Interviewer: The target is a BIG2 domain-containing protein from Flavobacteriaceae, with this sequence: MELKEGYLPISSRSVVQGTIDCSSAAPAIATDARQALFIALTNPSKQNVEYAIYNDSVGKVVASGTLTSGNSTSVIVKAQDNPNIVRIQNQSPCDASGVTPQLTYAASTQ

The starting binder is a nanobody: QVQLVESGGGLVQAGDSLRLSCAASGRPLIFLNSGWFRQALGKEREFVAVINLNDDSTYYTDSVKGRFTISRDNAKNTVYLQMNSLKPEDTAVYYCARSLRDIPESEISPEEFDYWGQGTQVTVSS

Backbone model:
């Protein structure tokens, strides 16, 4: 497993979580080989949130879309032979003040 | 902010080839479609080629099929248009564009793209 700077390793029985806006670096989460990753996304803000979940290990978007106010969605990144390296991106536009809708995430291997 | 910058345009003779490049920089948004559009003098902007960035499916307008090839280099965050057997009717300003949305072939239009380059002139003399 060759991790680039800025990736957050995730162990079994732990949850990696946070909140992302357009000015935040997108968190990247790394699993061990043969581990799935379970991601819950929530929009706690009043505006729509545009999101994408990208698997750097395979170079593909796992999920993307619009999450309306107060709503949540779940995404499963399937286990594979190599570690999953997954980015969670808030793609919402920044306004002139740099304020965007908030995207809350929680990720675990179980 | 995302910035798209085209390069590779110029003046060539009919039958020549050109390769256009479109590099994306700035905010690292994840796009699902990238494409090339062109606008000839006095005409509306028209679709030339689109690539789906998730599965590499490609689509072309009829007048360029077999002559133009769209491709990408993920490591360089760059999309290319290889233009072979150029004709005078290919003369136009060529724009690269990107969209966060998955766009079916039947819905490809400028309105589906929110991020645009400044354009590069391609002129094909007879």
């Amino acid at each position: 497993m060759e991790l680039k700077e800025g990736y957050l390793p995730i162990s079994s029985r732990s949850v990696v979580q946070g909140t992302i806006d357009c000015s935040s670096a997108a968190p990247a989460i790394a699993t061990d080989a043969r581990q799935a990753l379970f991601i819950a996304l929530t929009n706690p803000s009043k505006q729509n949130v545009e999101y994408a979940i990208y698997n750097d290990s395979v170079g593909k978007v796992v999920a993307s879309g619009t999450l309306t106010s107060g709503n949540s969605t779940s995404v499963i990144v399937k286990a594979q032979d190599n570690p999953n390296i997954v980015r969670i991106q808030n793609q919402s536009p920044c306004d002139a003040s740099g304020v965007t809708p908030q995207l809350t995430y929680a990720a675990s291997t179980q | 902010q995302v910035q798209l910058v085209e390069s590779g345009g110029g003046l060539v003779q009919a039958g020549d080839s050109l390769r256009l490049s479109c590099a994306a920089s700035g905010r690292p948004l994840i796009f699902l479609n990238s494409g090339w559009f062109r606008q000839a003098l006095g005409k509306e902007r028209e679709f030339v080629a689109v690539i789906n960035l998730n599965d590499d499916s490609t689509y072309y307008t009829d007048s360029v099929k077999g002559r133009f090839t769209i491709s990408r280099d993920n490591a360089k965050n760059t999309v290319y248009l290889q233009m072979n057997s150029l004709k005078p009717e290919d003369t136009a300003v060529y724009y690269c564009a990107r969209s966060l949305r998955d766009i079916p072939e039947s819905e490809i239009s400028p309105e589906e793209f929110d991020y645009w380059g400044q354009g590069t002139q391609v002129t094909v003399s007879s």

Where do they meet?

Designer: On target strands and neighbouring loops. In the binder's CDR1, R27 rests against target C22 and hydrogen-bonds to the backbone of N90 and S92, while L29, I30 and L32 cover Q91, A52, Y54 and V61. CDR2's N54 meets target K60 and V61, and CDR3's L100 meets Q91. Numbering is sequential along each chain, with no antibody scheme. All structures and outcomes here are computed, not measured.

Interviewer: Would I to P at position 30 make a stronger or weaker candidate?

Designer: Far weaker, the prediction says, with no reliable placement on the target. I30 lies against target A52 and Y54, and its backbone hydrogen-bonds to Q91. Proline lacks an amide hydrogen and constrains the loop, which may disrupt that arrangement.

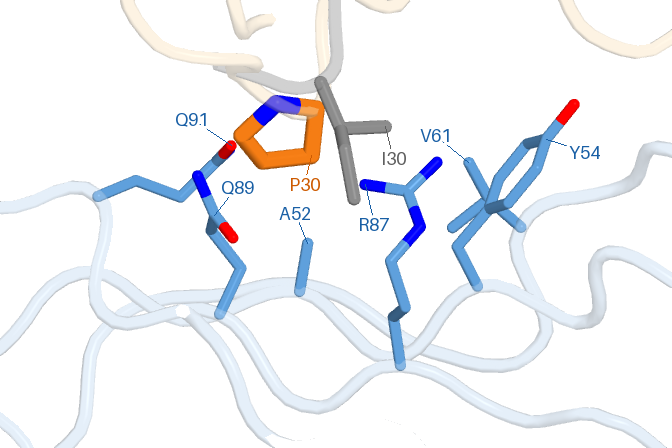
I to P at position 30, overlaid on the earlier pose near target A52, Y54 and Q91, with the old side chain gray, the new orange and target residues blue. Dashes in these pictures mark polar contacts in a single prediction; the text counts only contacts that most of the models share.

Interviewer: Do R to N at position 27, I to L at 30 and L to V at 32 together improve binding?

Designer: No, predicted binding is much worse, and the pose is uncertain. Shorter side chains might miss R27's target backbone partners and L32's contact with target V61, but no single mutation can be blamed.

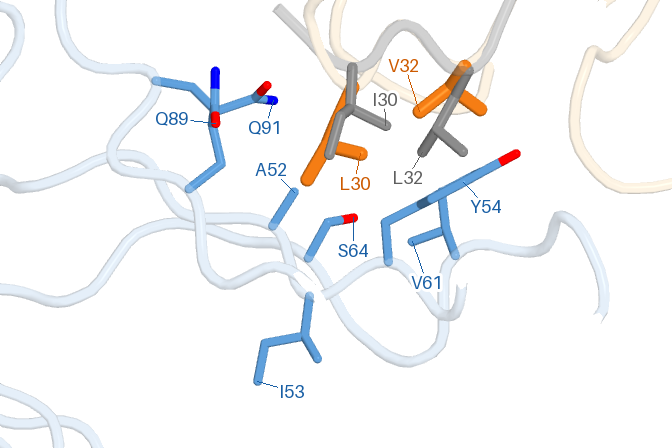
I to L at 30 and L to V at 32, overlaid on the earlier pose near target Y54, V61 and Q91.

Interviewer: In which direction does E to K at position 112 push binding?

Designer: Downward, in the prediction. This CDR3 glutamate has no stable target contact, and the variant has no dependable pose, so contacts don't explain the decline.

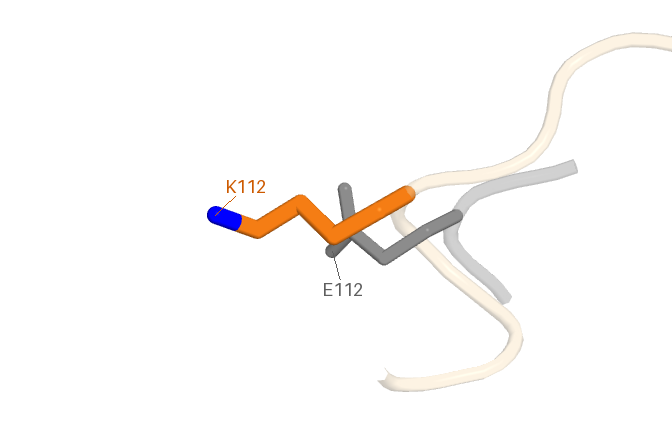
E to K at 112, with no target residue close enough to draw.

Interviewer: Would binding be better or worse after L to F at position 100?

Designer: Much worse, as modelled. L100 leans on target Q91, whereas the variant finds no convincing position. A rigid ring may fit poorly beside that polar residue.

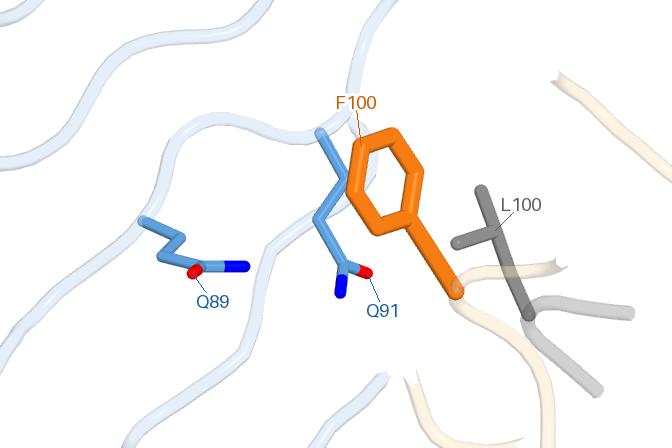
L to F at 100, near target Q89 and Q91.

Interviewer: What would you anticipate from R to M at position 27, L to F at 29, D to E at 55 and L to V at 100?

Designer: A large predicted decline, without a trustworthy pose. Methionine cannot replace arginine's hydrogen bonding, and both leucines against target Q91 change shape. Binder D55 only grazes target K60. Their effects can't be separated.

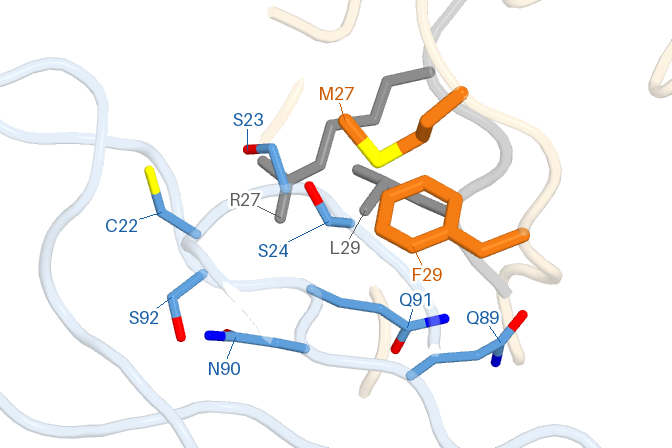
R to M at 27 and L to F at 29, near target C22, N90, Q91 and S92.

Interviewer: Is a variant with R to Y at position 27, L to N at 29 and L to Y at 32 stronger or weaker?

Designer: Far weaker, by prediction, and its placement is unresolved. It alters R27's hydrogen-bonding group and the nonpolar cover on target Q91 and V61, any of which could matter. The starting design remains the current lead.

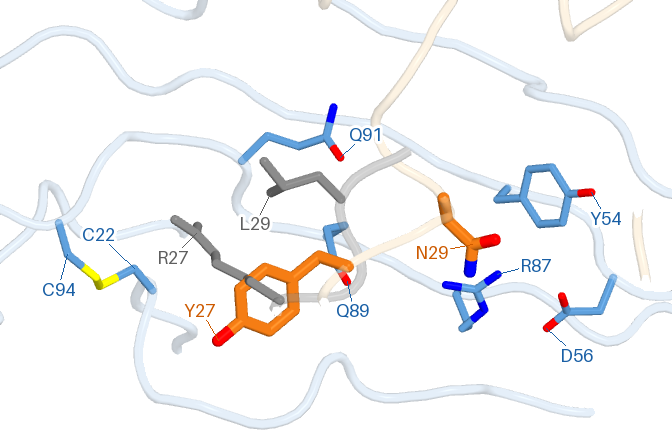
R to Y at 27 and L to N at 29, overlaid on the earlier pose near target C22 and Q91.

Interviewer: Does I to L at position 30 help on its own?

Designer: Yes, predicted binding goes up, and this becomes the current lead. Leucine keeps the contacts with target A52, Y54 and Q91 and also reaches Q89. Branching farther from the backbone probably suits this patch. The earlier triple variant's decline therefore likely involves position 27 or 32.

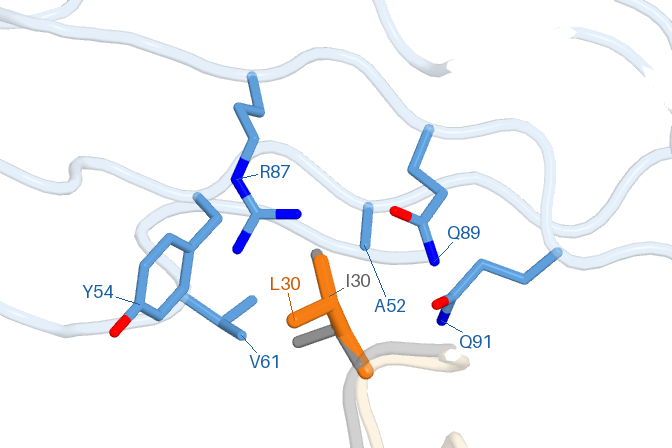
I to L at 30, near target A52, Y54, Q89 and Q91.

Interviewer: Which way does N to Y at position 54 move binding?

Designer: Sharply downward in the prediction, with no settled pose. N54 nestles against target K60 and V61, hydrogen-bonding through its own backbone to K60 and also to V61's backbone. Tyrosine may be too bulky for that close approach.

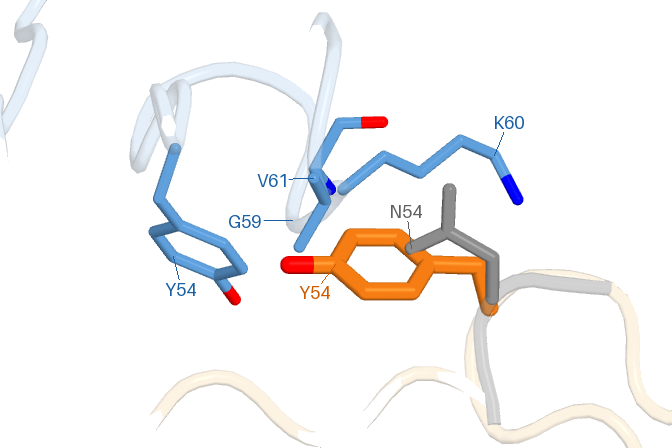
N to Y at 54, overlaid on the earlier pose near target K60 and V61.

Interviewer: Better or worse after L to I at position 29, L to A at 32, N to D at 54 and Y to T at 115?

Designer: Much worse, computationally, and the variant can't be placed reliably. Alanine offers target V61 less surface, aspartate lacks asparagine's side-chain hydrogen-bond donor, and isoleucine reshapes the contact with target Q91. Binder Y115 has no regular partner on the target. The cause could be shared.

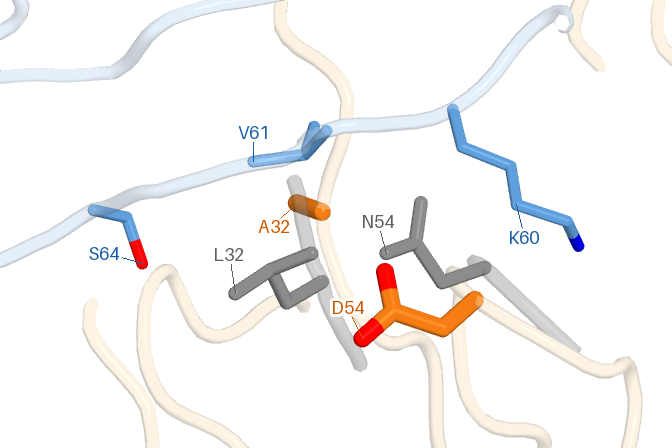
N to D at 54 and L to A at 32, overlaid on the earlier pose near target K60, V61 and S64.

Interviewer: What do you expect from N to R at position 54?

Designer: A steep predicted decline, again without a credible pose. Arginine brings length and positive charge beside target K60. Together with the tyrosine result, this suggests the spot suits a small, neutral side chain.

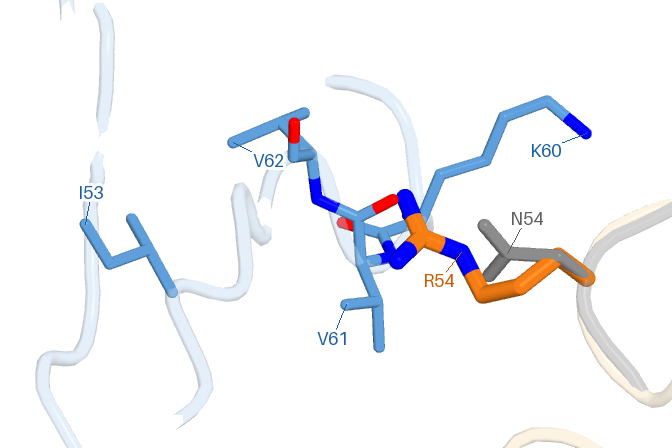
N to R at 54, overlaid on the earlier pose near target K60 and V61.

Interviewer: Would Y to V at position 115 give a stronger or weaker candidate?

Designer: A far weaker one, as modelled, with an uncertain pose. Y115 makes no lasting target contact, so the interface offers no explanation. It might support CDR3's shape.

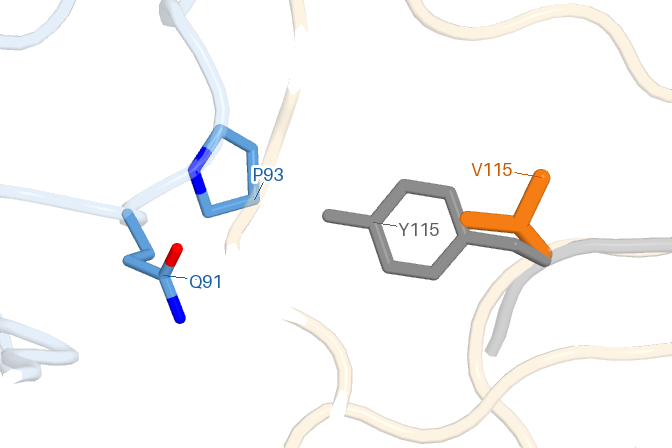
Y to V at 115, overlaid on the earlier pose near target Q91 and P93.

Interviewer: Do L to F at position 30, L to K at 100 and D to N at 114 improve binding?

Designer: Yes, predicted binding rises, and all three enter the current lead. F30 gives up target A52 but keeps Y54 and Q89, reaches R87 and adds a backbone hydrogen bond to Q89 alongside that to Q91. K100 still lies against target Q91, now hydrogen-bonding to its backbone and forming a salt bridge with target E50. Lysine suits this spot, offering a nonpolar stem and a charged tip. Binder N114 has no steady contact, and N54 loses its backbone bond to target K60. The gain belongs to the combination.

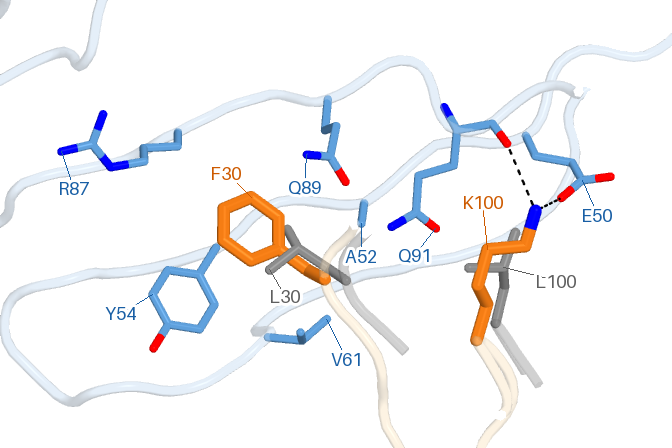
L to F at 30 and L to K at 100, near target E50, Y54, R87, Q89 and Q91.

Interviewer: In which direction does L to F at position 29 push binding?

Designer: Far downward, in the prediction. The ring keeps contact with target Q91 and adds S23, but binder R27 no longer rests on target C22. The extra bulk may displace that neighbour, so a new contact need not be a gain.

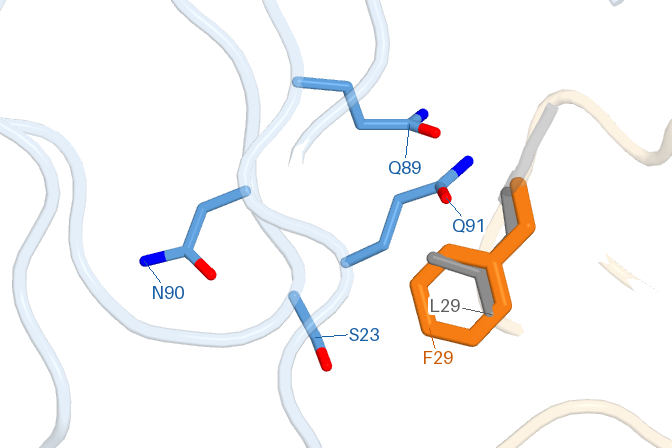
L to F at 29, near target S23 and Q91.

Interviewer: Would binding be better or worse after L to M at position 32?

Designer: Worse, the prediction suggests. Methionine touches target V61 just as leucine does, so the contacts don't explain it. Its flexibility may cost something while adding no new partner.

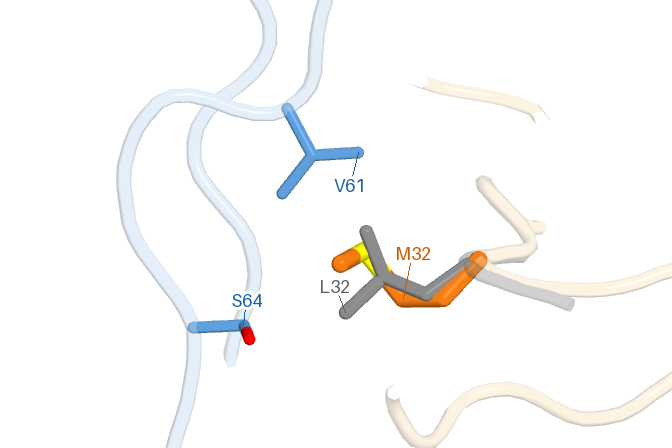
L to M at 32, near target V61 and S64.

Interviewer: What would you anticipate from L to Q at position 32, S to A at 34, R to K at 101 and E to K at 112?

Designer: A predicted improvement, making this the current lead. Q32 keeps the contact with target V61 and adds a hydrogen bond to S64, which leucine cannot supply. That is the likeliest explanation, though it isn't isolated. The other three residues make no consistent target contact. K112 is carried along despite its earlier decline alone, so it may be tolerated here or simply outweighed.

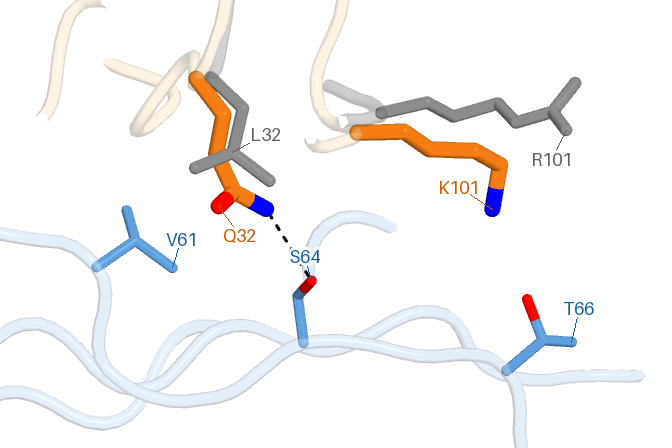
L to Q at 32 and R to K at 101, near target V61, S64 and T66.

Interviewer: Stronger or weaker with R to H at position 27, F to L at 31 and L to A at 53?

Designer: Far weaker, by prediction, with no clear pose. R27 now hydrogen-bonds to the backbone of target C22, N90 and S92, a span histidine is unlikely to cover. Binder F31 and L53 only brush target V61 and G59, respectively, but could support their loops.

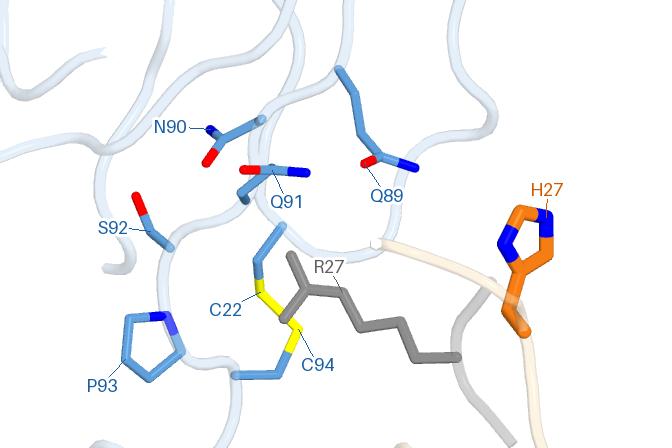
R to H at 27, overlaid on the earlier pose near target C22, N90 and S92.

Interviewer: Do F to I at position 30, Q to L at 32, K to L at 100 and S to G at 109 improve binding?

Designer: No, predicted binding falls steeply. The first three restore starting residues, losing the contacts with target R87, S64 and E50, the bond to Q91's backbone, and the bonds from the binder backbone at 28 and 30 to Q89. Position 109 stays out of steady contact. Renewed contacts with target A52, K60 and V61 apparently don't compensate.

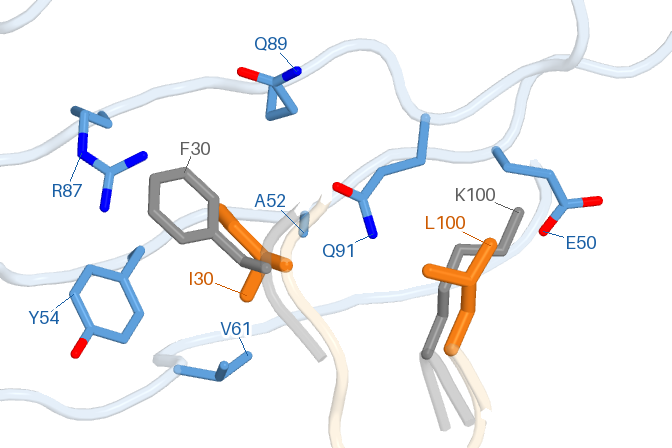
F to I at 30 and K to L at 100, near target E50, Y54, R87 and Q89.

Interviewer: Which design comes out best overall?

Designer: The variant that introduces Q32. It has a confidently modelled interface and far better predicted binding than the start, and carries F30, Q32, A34, K100, K101, K112 and N114: QVQLVESGGGLVQAGDSLRLSCAASGRPLFFQNAGWFRQALGKEREFVAVINLNDDSTYYTDSVKGRFTISRDNAKNTVYLQMNSLKPEDTAVYYCARSKKDIPESEISPEKFNYWGQGTQVTVSS

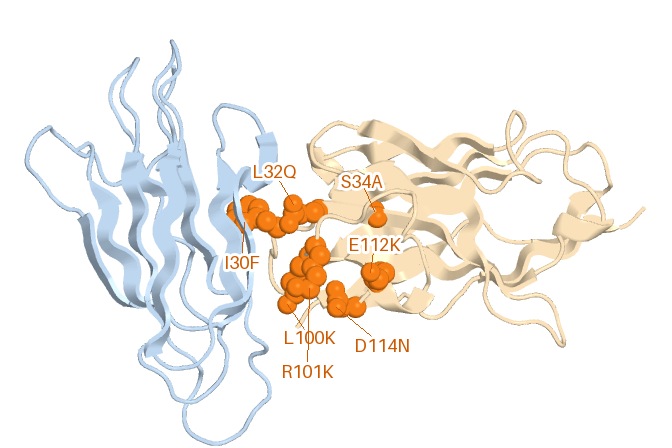
The whole final complex, with the target pale blue, the binder pale orange and side chains that differ from the start as orange spheres.

Interviewer: What does this target want from a binder?

Designer: The predictions favor a CDR1 that combines packing with hydrogen bonds: arginine at 27 reaching the target's loop backbone, leucine at 29 against Q91, and a large nonpolar residue at 30 over Y54 and Q89, with the backbone at 28 and 30 free to bond. They favor asparagine at 54 beside target K60 and V61, and side chains that both pack and reach a polar partner: glutamine at 32 for target S64 and lysine at 100 for E50. Support for F30, Q32 and K100 comes from combinations, and R27 is never changed alone.

They disfavor proline at 30, phenylalanine at 29 or 100, methionine at 32, bulky residues at 54, and trimming Y115, even though it makes no steady contact with the target.